Client: The target is a bacterial phosphopantetheine-binding protein, possibly one domain of it, and the binder is a nanobody. In this discussion, every structure and every binding effect is a computed inference, not an observation. Residues are numbered sequentially along each chain.

Target sequence: MNDTPASSTLLAIKNIVARIKRKPELAHSLADTADLIDEVGLDSLEMLQFMLELEESLNILIDFDRLEFSSLRSIQQLAGLLDTMPRRMPATGAV

Starting nanobody sequence: EVQLVESGGGLVQAGGSLRLSCVASGIDSEIAVLAWYRQPPGNERDWVATIYRTLKVYADSVKGRFTVSRDNAKNTLYLQMNSLEPEDTATYYCWDIWLEIWGQGTLVTVSS

Computed backbone of the complex, before any changes:
């Protein structure tokens, strides 16, 4: 057994995508290198919702200046980048 | 007290420009998710743009014509509207997603 197991961040990404697109099967069927731009096709509001749900789920503050388009074209690369983001102290609010 | 107060609306000819302001009193700009919506006369509110820290997203109908920005020192959200079209006529509202509050709106009328 030599494969790298999916990170909890990668699994969170897949689950959030499945929820946003309202396709529960995506949580299991998305490739680890899935492209959020051209394969999944998140529109502008979906991308915003995705980022907000990532910060809440992972308890991080995403540095959007470090977020490169190449990271959005591989959710495995995105997961690796997100693992370097600082921990967020949750604010009071509803999303 | 948390308040959103819009201003800068008015009558403008098609092809013109306006800048709307939203003063966001009592809102922490580090965590706020602020949006512009618009409500054409007699219709539902439609999303226009959202800003969250440095992340800016736009409805397809306004991309390239509208720019959202903010000045943290003034607690003010801006919407720069260029190349205005008659279909941009609406009351424009500021919205805070976390607190679920609206401002009172500012009317923009674009004449042909």

Client: Which part of the target does the starting nanobody meet?

Consultant: A largely greasy helical surface with acidic residues beside it. On the target, S44, L45, L48, M51, L52, E55 and F64 lie in helices, and I62 sits in a loop. In the modelled complex, most of the nanobody's contacts come from CDR2. T50 lies against L48, L55 against M51 and F64, and V57 against S44 and L48. Y52 packs on L52, E55 and F64 and hydrogen-bonds to E55, while R53 forms a salt bridge with E55. V33 in CDR1 covers L52, and framework residues W47 and K63 reach the S44 end. This is the first parent.

Client: Start with R53->K in CDR2. In the parent, R53 pairs with target E55, hydrogen-bonds to the backbone of I62 and packs on F64. What happens when lysine replaces it?

Consultant: The substitution is predicted to impair binding, so R53 stays. The model gives no reliable placement for K53. Lysine keeps the positive charge, but it probably cannot replace all that arginine's larger head group does here.

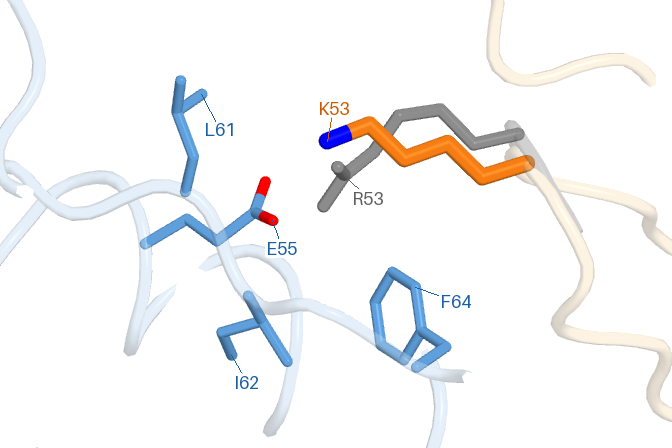
Close-up of R53->K near target residues E55, L61, I62 and F64, with the old side chain in gray, the new one in orange and the target in blue. Dashes in these pictures mark polar contacts in a single prediction; the discussion ignores those that don't recur across predictions.

Client: And R53->D, at the same position, where the arginine's salt bridge to E55 is at stake?

Consultant: This mutant ranks far lower than the parent and is not carried forward. No dependable contacts are predicted for D53. The likely reason is charge: aspartate is negative, so it would face E55 with repulsion instead of attraction.

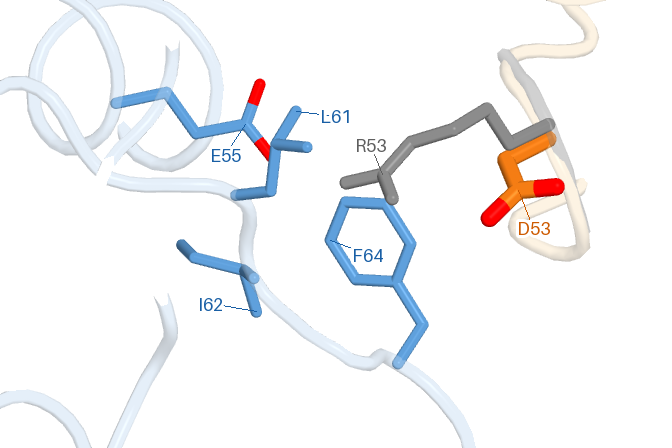
Close-up of R53->D, laid onto the earlier design's pose, with target residues E55, L61, I62 and F64.

Client: Next is Y58->D, near the end of CDR2. Y58 touches the target only through its own backbone, which hydrogen-bonds to S44. Does the side chain matter?

Consultant: The substitution is predicted to be neutral, and the parent keeps Y58. D58 makes the same backbone hydrogen bond to S44. That fits the result, since a contact made by the backbone need not depend on the side chain.

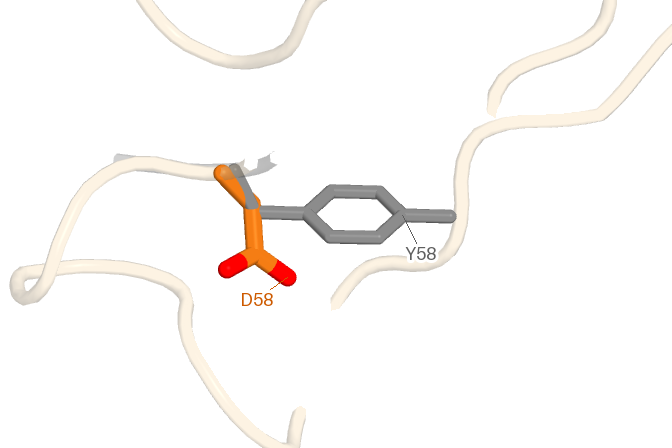
Close-up of Y58->D, where no target residue is close enough to be drawn.

Client: What about T50->E? T50 opens CDR2 and rests against target L48.

Consultant: Predicted affinity is lower, and T50 is retained. The glutamate has no confidently modelled contacts. A plausible reason is that a charged side chain is a poor partner for the leucines here.

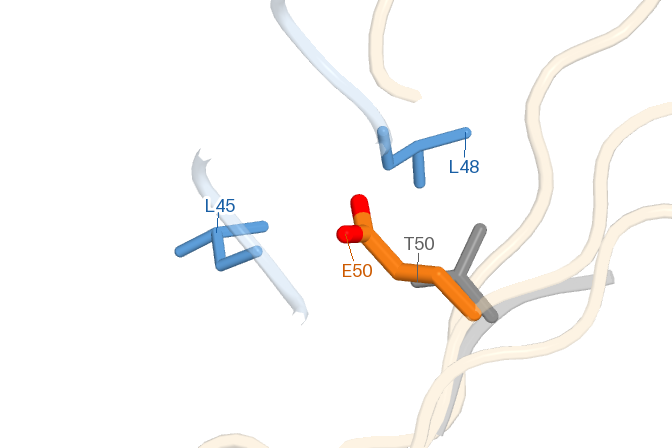
Close-up of T50->E beside target residues L45 and L48.

Client: Now L55->S, also in CDR2. L55 packs on target M51 and F64.

Consultant: It is predicted to be strongly deleterious, so the leucine stays. S55 has no trustworthy position in the model. Serine is small and polar, and it probably cannot fill the greasy space that leucine occupies between M51 and F64.

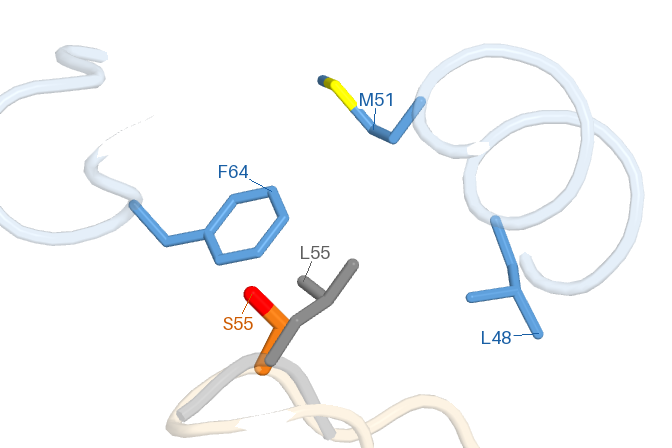
Close-up of L55->S, laid onto the earlier design's pose, with target residues L48, M51 and F64.

Client: Consider Y52->K. Y52 packs on L52, E55 and F64 and also hydrogen-bonds to E55. Lysine would bring a positive charge close to that glutamate.

Consultant: The mutant is nonetheless predicted to lose a great deal of binding, and the parent is unchanged. K52 has no well-defined contacts. The possible attraction to E55 apparently does not make up for losing the aromatic ring that covers L52 and F64.

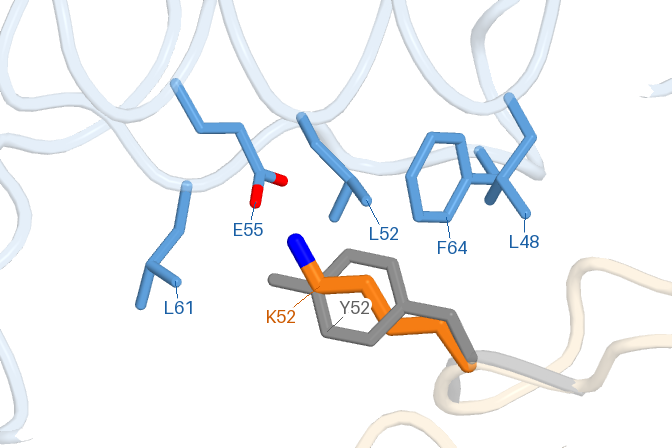
Close-up of Y52->K, laid onto the earlier design's pose, with target residues L48, L52, E55, L61 and F64.

Client: In CDR1, V33 packs on target L52. What does V33->H do?

Consultant: It ranks lower, and V33 remains in the parent. The model does not settle on a position for H33. Histidine is larger and more polar than valine, which probably makes it a worse match for a leucine.

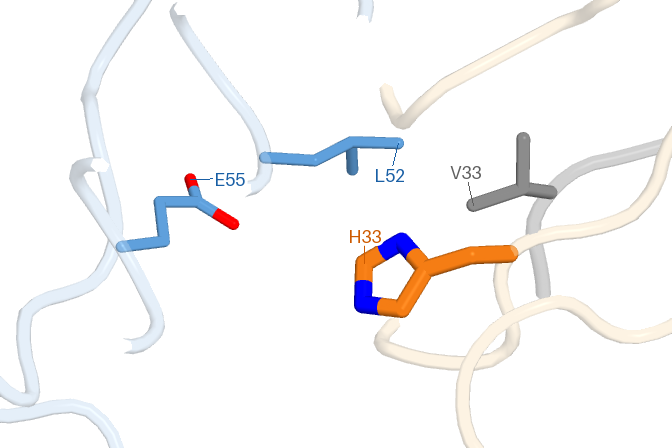
Close-up of V33->H near target residues L52 and E55.

Client: Moving to CDR3, W98 only grazes target L52. How does W98->R fare?

Consultant: This substitution is predicted to improve binding, so R98 joins the parent. The arginine forms a salt bridge with E56 on the target. Trading a marginal greasy contact for an attraction between opposite charges is the likely gain.

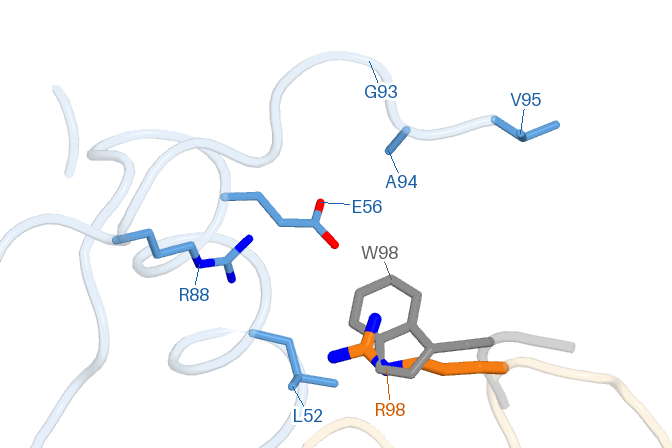
Close-up of W98->R with target residues L52, E56, R88, G93, A94 and V95.

Client: With R98 in place, go back to position 50 and try T50->Y. The threonine still packs on L48.

Consultant: The new mutant ranks higher, and the parent now carries both Y50 and R98. The tyrosine side chain packs on L45 as well as L48 and hydrogen-bonds to the backbone of S44. Nearby, V33 gains contact with L48, while L55 loses M51, V57 loses L48 and the Y58 backbone loses its bond to S44. The larger aromatic side chain's wider reach probably outweighs those losses.

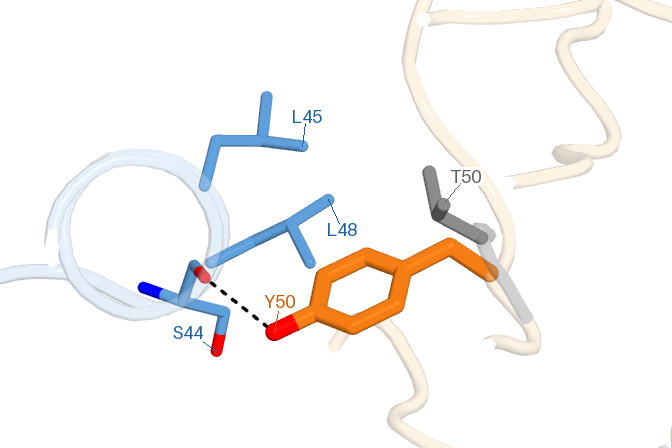
Close-up of T50->Y beside target residues S44, L45 and L48.

Client: Beside R98 sits I97, which makes only slight contact with target L48. What follows from I97->K?

Consultant: It is predicted to boost binding, and K97 enters the parent alongside Y50 and R98. K97 hydrogen-bonds to Q49 and packs on L52. L55 also regains M51, though V33 loses L48 and Y50 loses its bond to the S44 backbone. A long side chain with a polar end seems to suit this spot, where it can meet both a leucine and a glutamine.

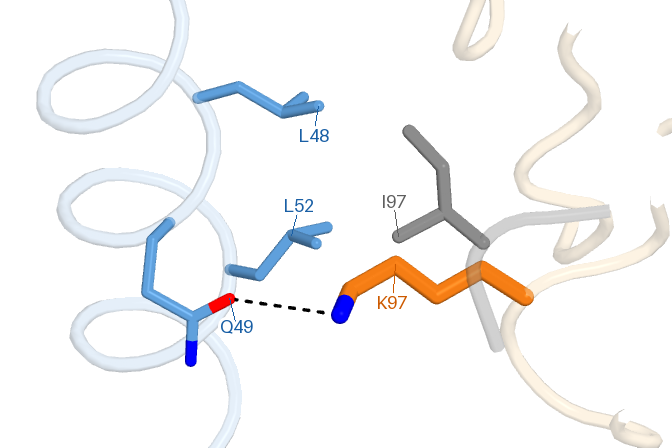
Close-up of I97->K with target residues L48, Q49 and L52.

Client: In this parent, R98 is modelled close to target R88, a like charge, and the salt bridge to E56 is no longer among its contacts. Does R98->F help by removing the charge?

Consultant: No: predicted affinity is much lower, and R98 stays. F98 has no reliably modelled contacts. The contacts alone do not explain this, because the substitution removes an apparent repulsion. Since tryptophan also ranks below arginine here, the position may simply disfavor a large aromatic side chain.

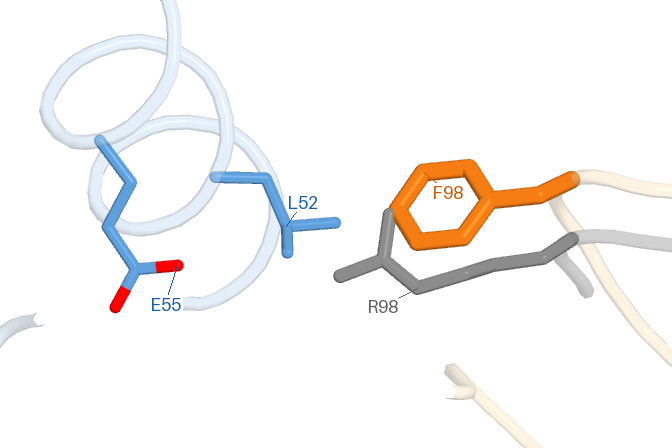
Close-up of R98->F near target residues L52 and E55.

Client: Y50 now packs on L45 and L48. Would a bigger aromatic, Y50->W, do the same job?

Consultant: The mutant is predicted to bind less well, so Y50 is kept. W50 still packs on both leucines, and L55 even gains contact with L48. The listed contacts therefore do not account for the drop. Tryptophan's extra bulk or its lack of tyrosine's hydroxyl may matter, but neither is established.

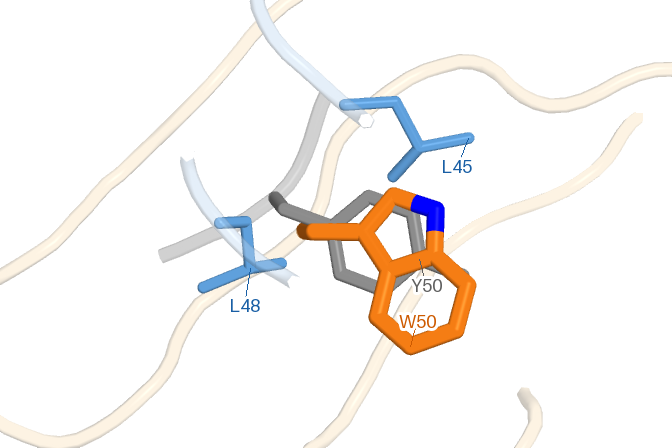
Close-up of Y50->W beside target residues L45 and L48.

Client: R53->K can be asked again on this parent. Here R53 keeps its salt bridge to E55 and its hydrogen bond to the I62 backbone, and it packs on both L61 and F64.

Consultant: Once more the substitution is predicted to diminish binding, and the arginine remains. This time K53 is clearly placed: it keeps the salt bridge to E55 and the packing on F64, but loses L61 and the bond to the I62 backbone. Those losses are the likely cost, which suggests that positive charge alone is not enough.

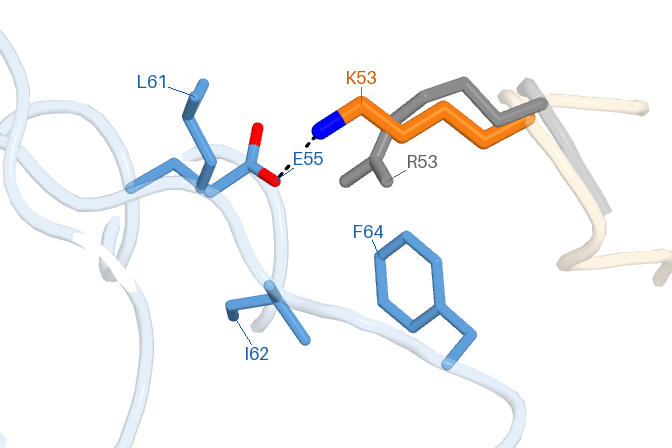
Close-up of R53->K in the current parent, with target residues E55, L61, I62 and F64.

Client: Y52 still packs on L52, E55 and F64, with its hydrogen bond to E55. What does Y52->P do?

Consultant: It is predicted to be severely deleterious, and Y52 stays. No confident contacts are modelled for P52. Proline has neither an aromatic ring nor a hydroxyl, so it probably cannot replace the tyrosine's packing or its hydrogen bond.

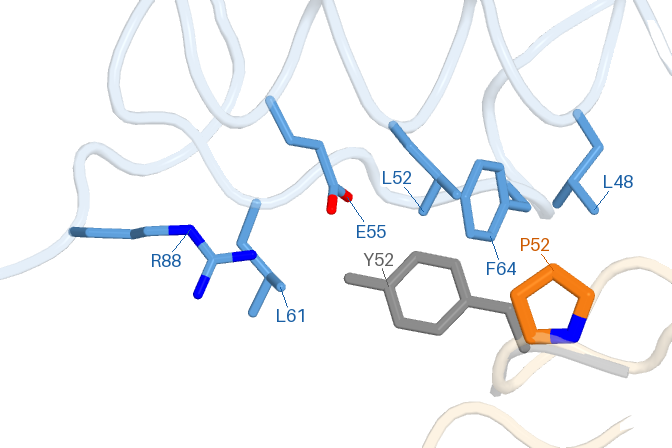
Close-up of Y52->P, laid onto the earlier design's pose, with target residues L48, L52, E55, L61, F64 and R88.

Client: Y50->T would restore the original residue at position 50 while keeping K97 and R98. The tyrosine is packing on L45 and L48.

Consultant: The mutant ranks lower, so the parent holds on to Y50. T50 packs on L48 but not L45. The close approach of R98 to R88 also disappears, yet that brings no predicted net benefit. The smaller side chain's reduced coverage of the leucines is the likely reason.

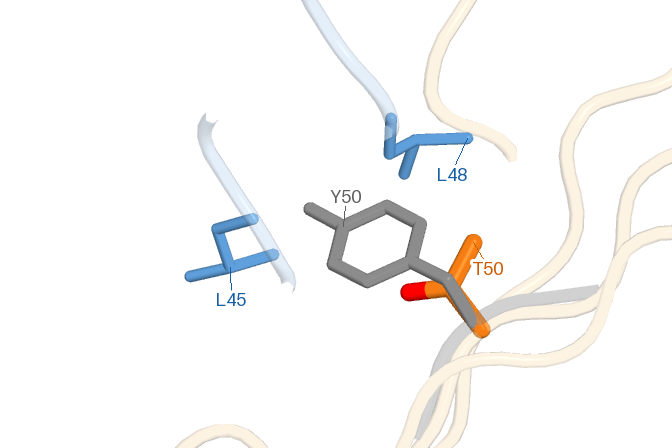
Close-up of Y50->T beside target residues L45 and L48.

Client: At position 52 there is also Y52->D, again replacing the tyrosine that packs on L52, E55 and F64 and hydrogen-bonds to E55.

Consultant: Binding is predicted to suffer badly, and the parent does not change. D52 has no dependable placement. Aspartate lacks the ring, and its negative charge would probably be unwelcome near E55.

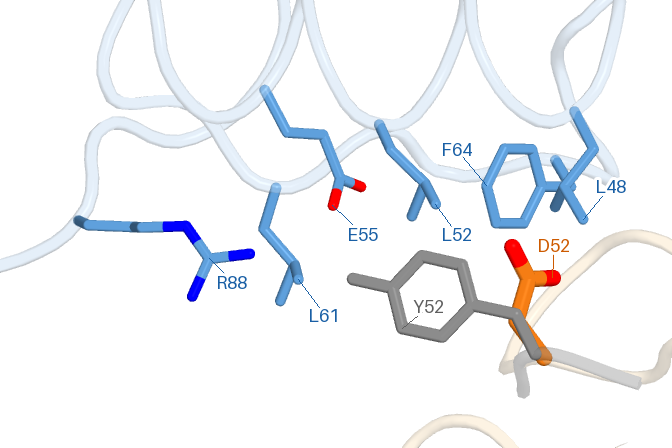
Close-up of Y52->D, laid onto the earlier design's pose, with target residues L48, L52, E55, L61, F64 and R88.

Client: V33 packs on L52 in this parent too. Threonine is close to valine in size, so what does V33->T show?

Consultant: The substitution is predicted to impair binding strongly, and V33 is retained. T33 has no clear contacts in the model. Because the sizes are similar, threonine's added polarity against L52 is the likelier problem.

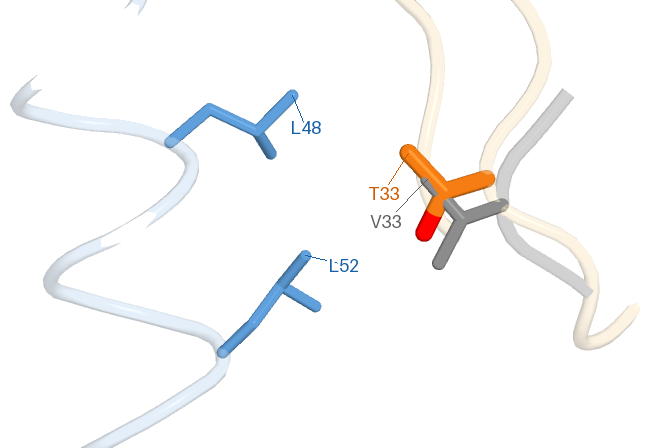
Close-up of V33->T near target residues L48 and L52.

Client: And Y50->Q, which puts a polar, non-aromatic side chain where Y50 packs on L45 and L48?

Consultant: This mutant ranks far below the parent, and Y50 stays. Q50 packs on L48 but loses L45, although L55 gains contact with L48. A flexible polar amide is probably a poor substitute for an aromatic ring against these leucines.

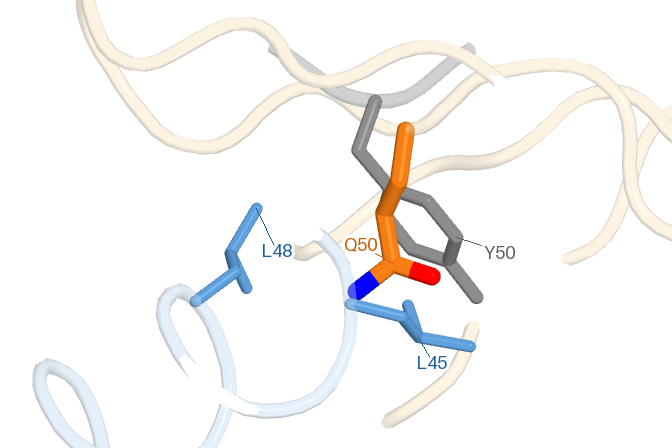
Close-up of Y50->Q beside target residues L45 and L48.

Client: Which design stands best overall, and how does it compare with the start?

Consultant: The best is the parent carrying T50->Y, I97->K and W98->R. It ranks far higher than the starting nanobody, and its interface is modelled with confidence, though whether it binds in reality is unknown.

Final nanobody sequence: EVQLVESGGGLVQAGGSLRLSCVASGIDSEIAVLAWYRQPPGNERDWVAYIYRTLKVYADSVKGRFTVSRDNAKNTLYLQMNSLEPEDTATYYCWDKRLEIWGQGTLVTVSS

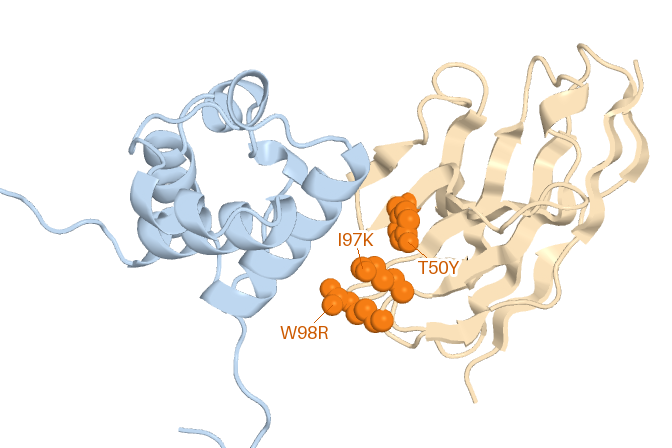
The whole final complex, with the target in pale blue, the nanobody in pale orange and the side chains that differ from the start as orange spheres.

Client: What, then, does this target want from a binder?

Consultant: The predictions favor a CDR2 that covers the greasy helical surface and also answers E55. Position 52 wants tyrosine, which packs on L52 and F64 and hydrogen-bonds to E55; lysine, proline and aspartate are all predicted to be much worse. Position 53 wants arginine specifically. Lysine can keep the salt bridge to E55 and still rank lower, while aspartate brings the wrong charge.

Position 55 favors a greasy side chain such as leucine against M51 and F64, and small, polar serine is best avoided. Position 33 likewise favors valine against L52 over histidine or threonine. At position 50, tyrosine ranks above threonine, tryptophan and glutamine, and glutamate ranks below threonine in the starting design. Covering L45 and L48 appears to help, but tryptophan covers both and still falls short, so packing is not the whole story.

In CDR3, lysine at 97 is favored over isoleucine, probably for its reach to Q49 and L52. Arginine at 98 is favored over tryptophan and phenylalanine, but the reason is less certain, because its salt bridge to E56 is absent from the final model and it lies near R88. Position 58 looks tolerant, at least of aspartate, since its contact in the starting design came from the backbone.

Overall, the predictions favor greasy or aromatic side chains over the leucines, M51 and F64, and positive charge near the glutamates. They disfavor negative charge beside E55 and small or polar replacements where the binder packs on greasy residues.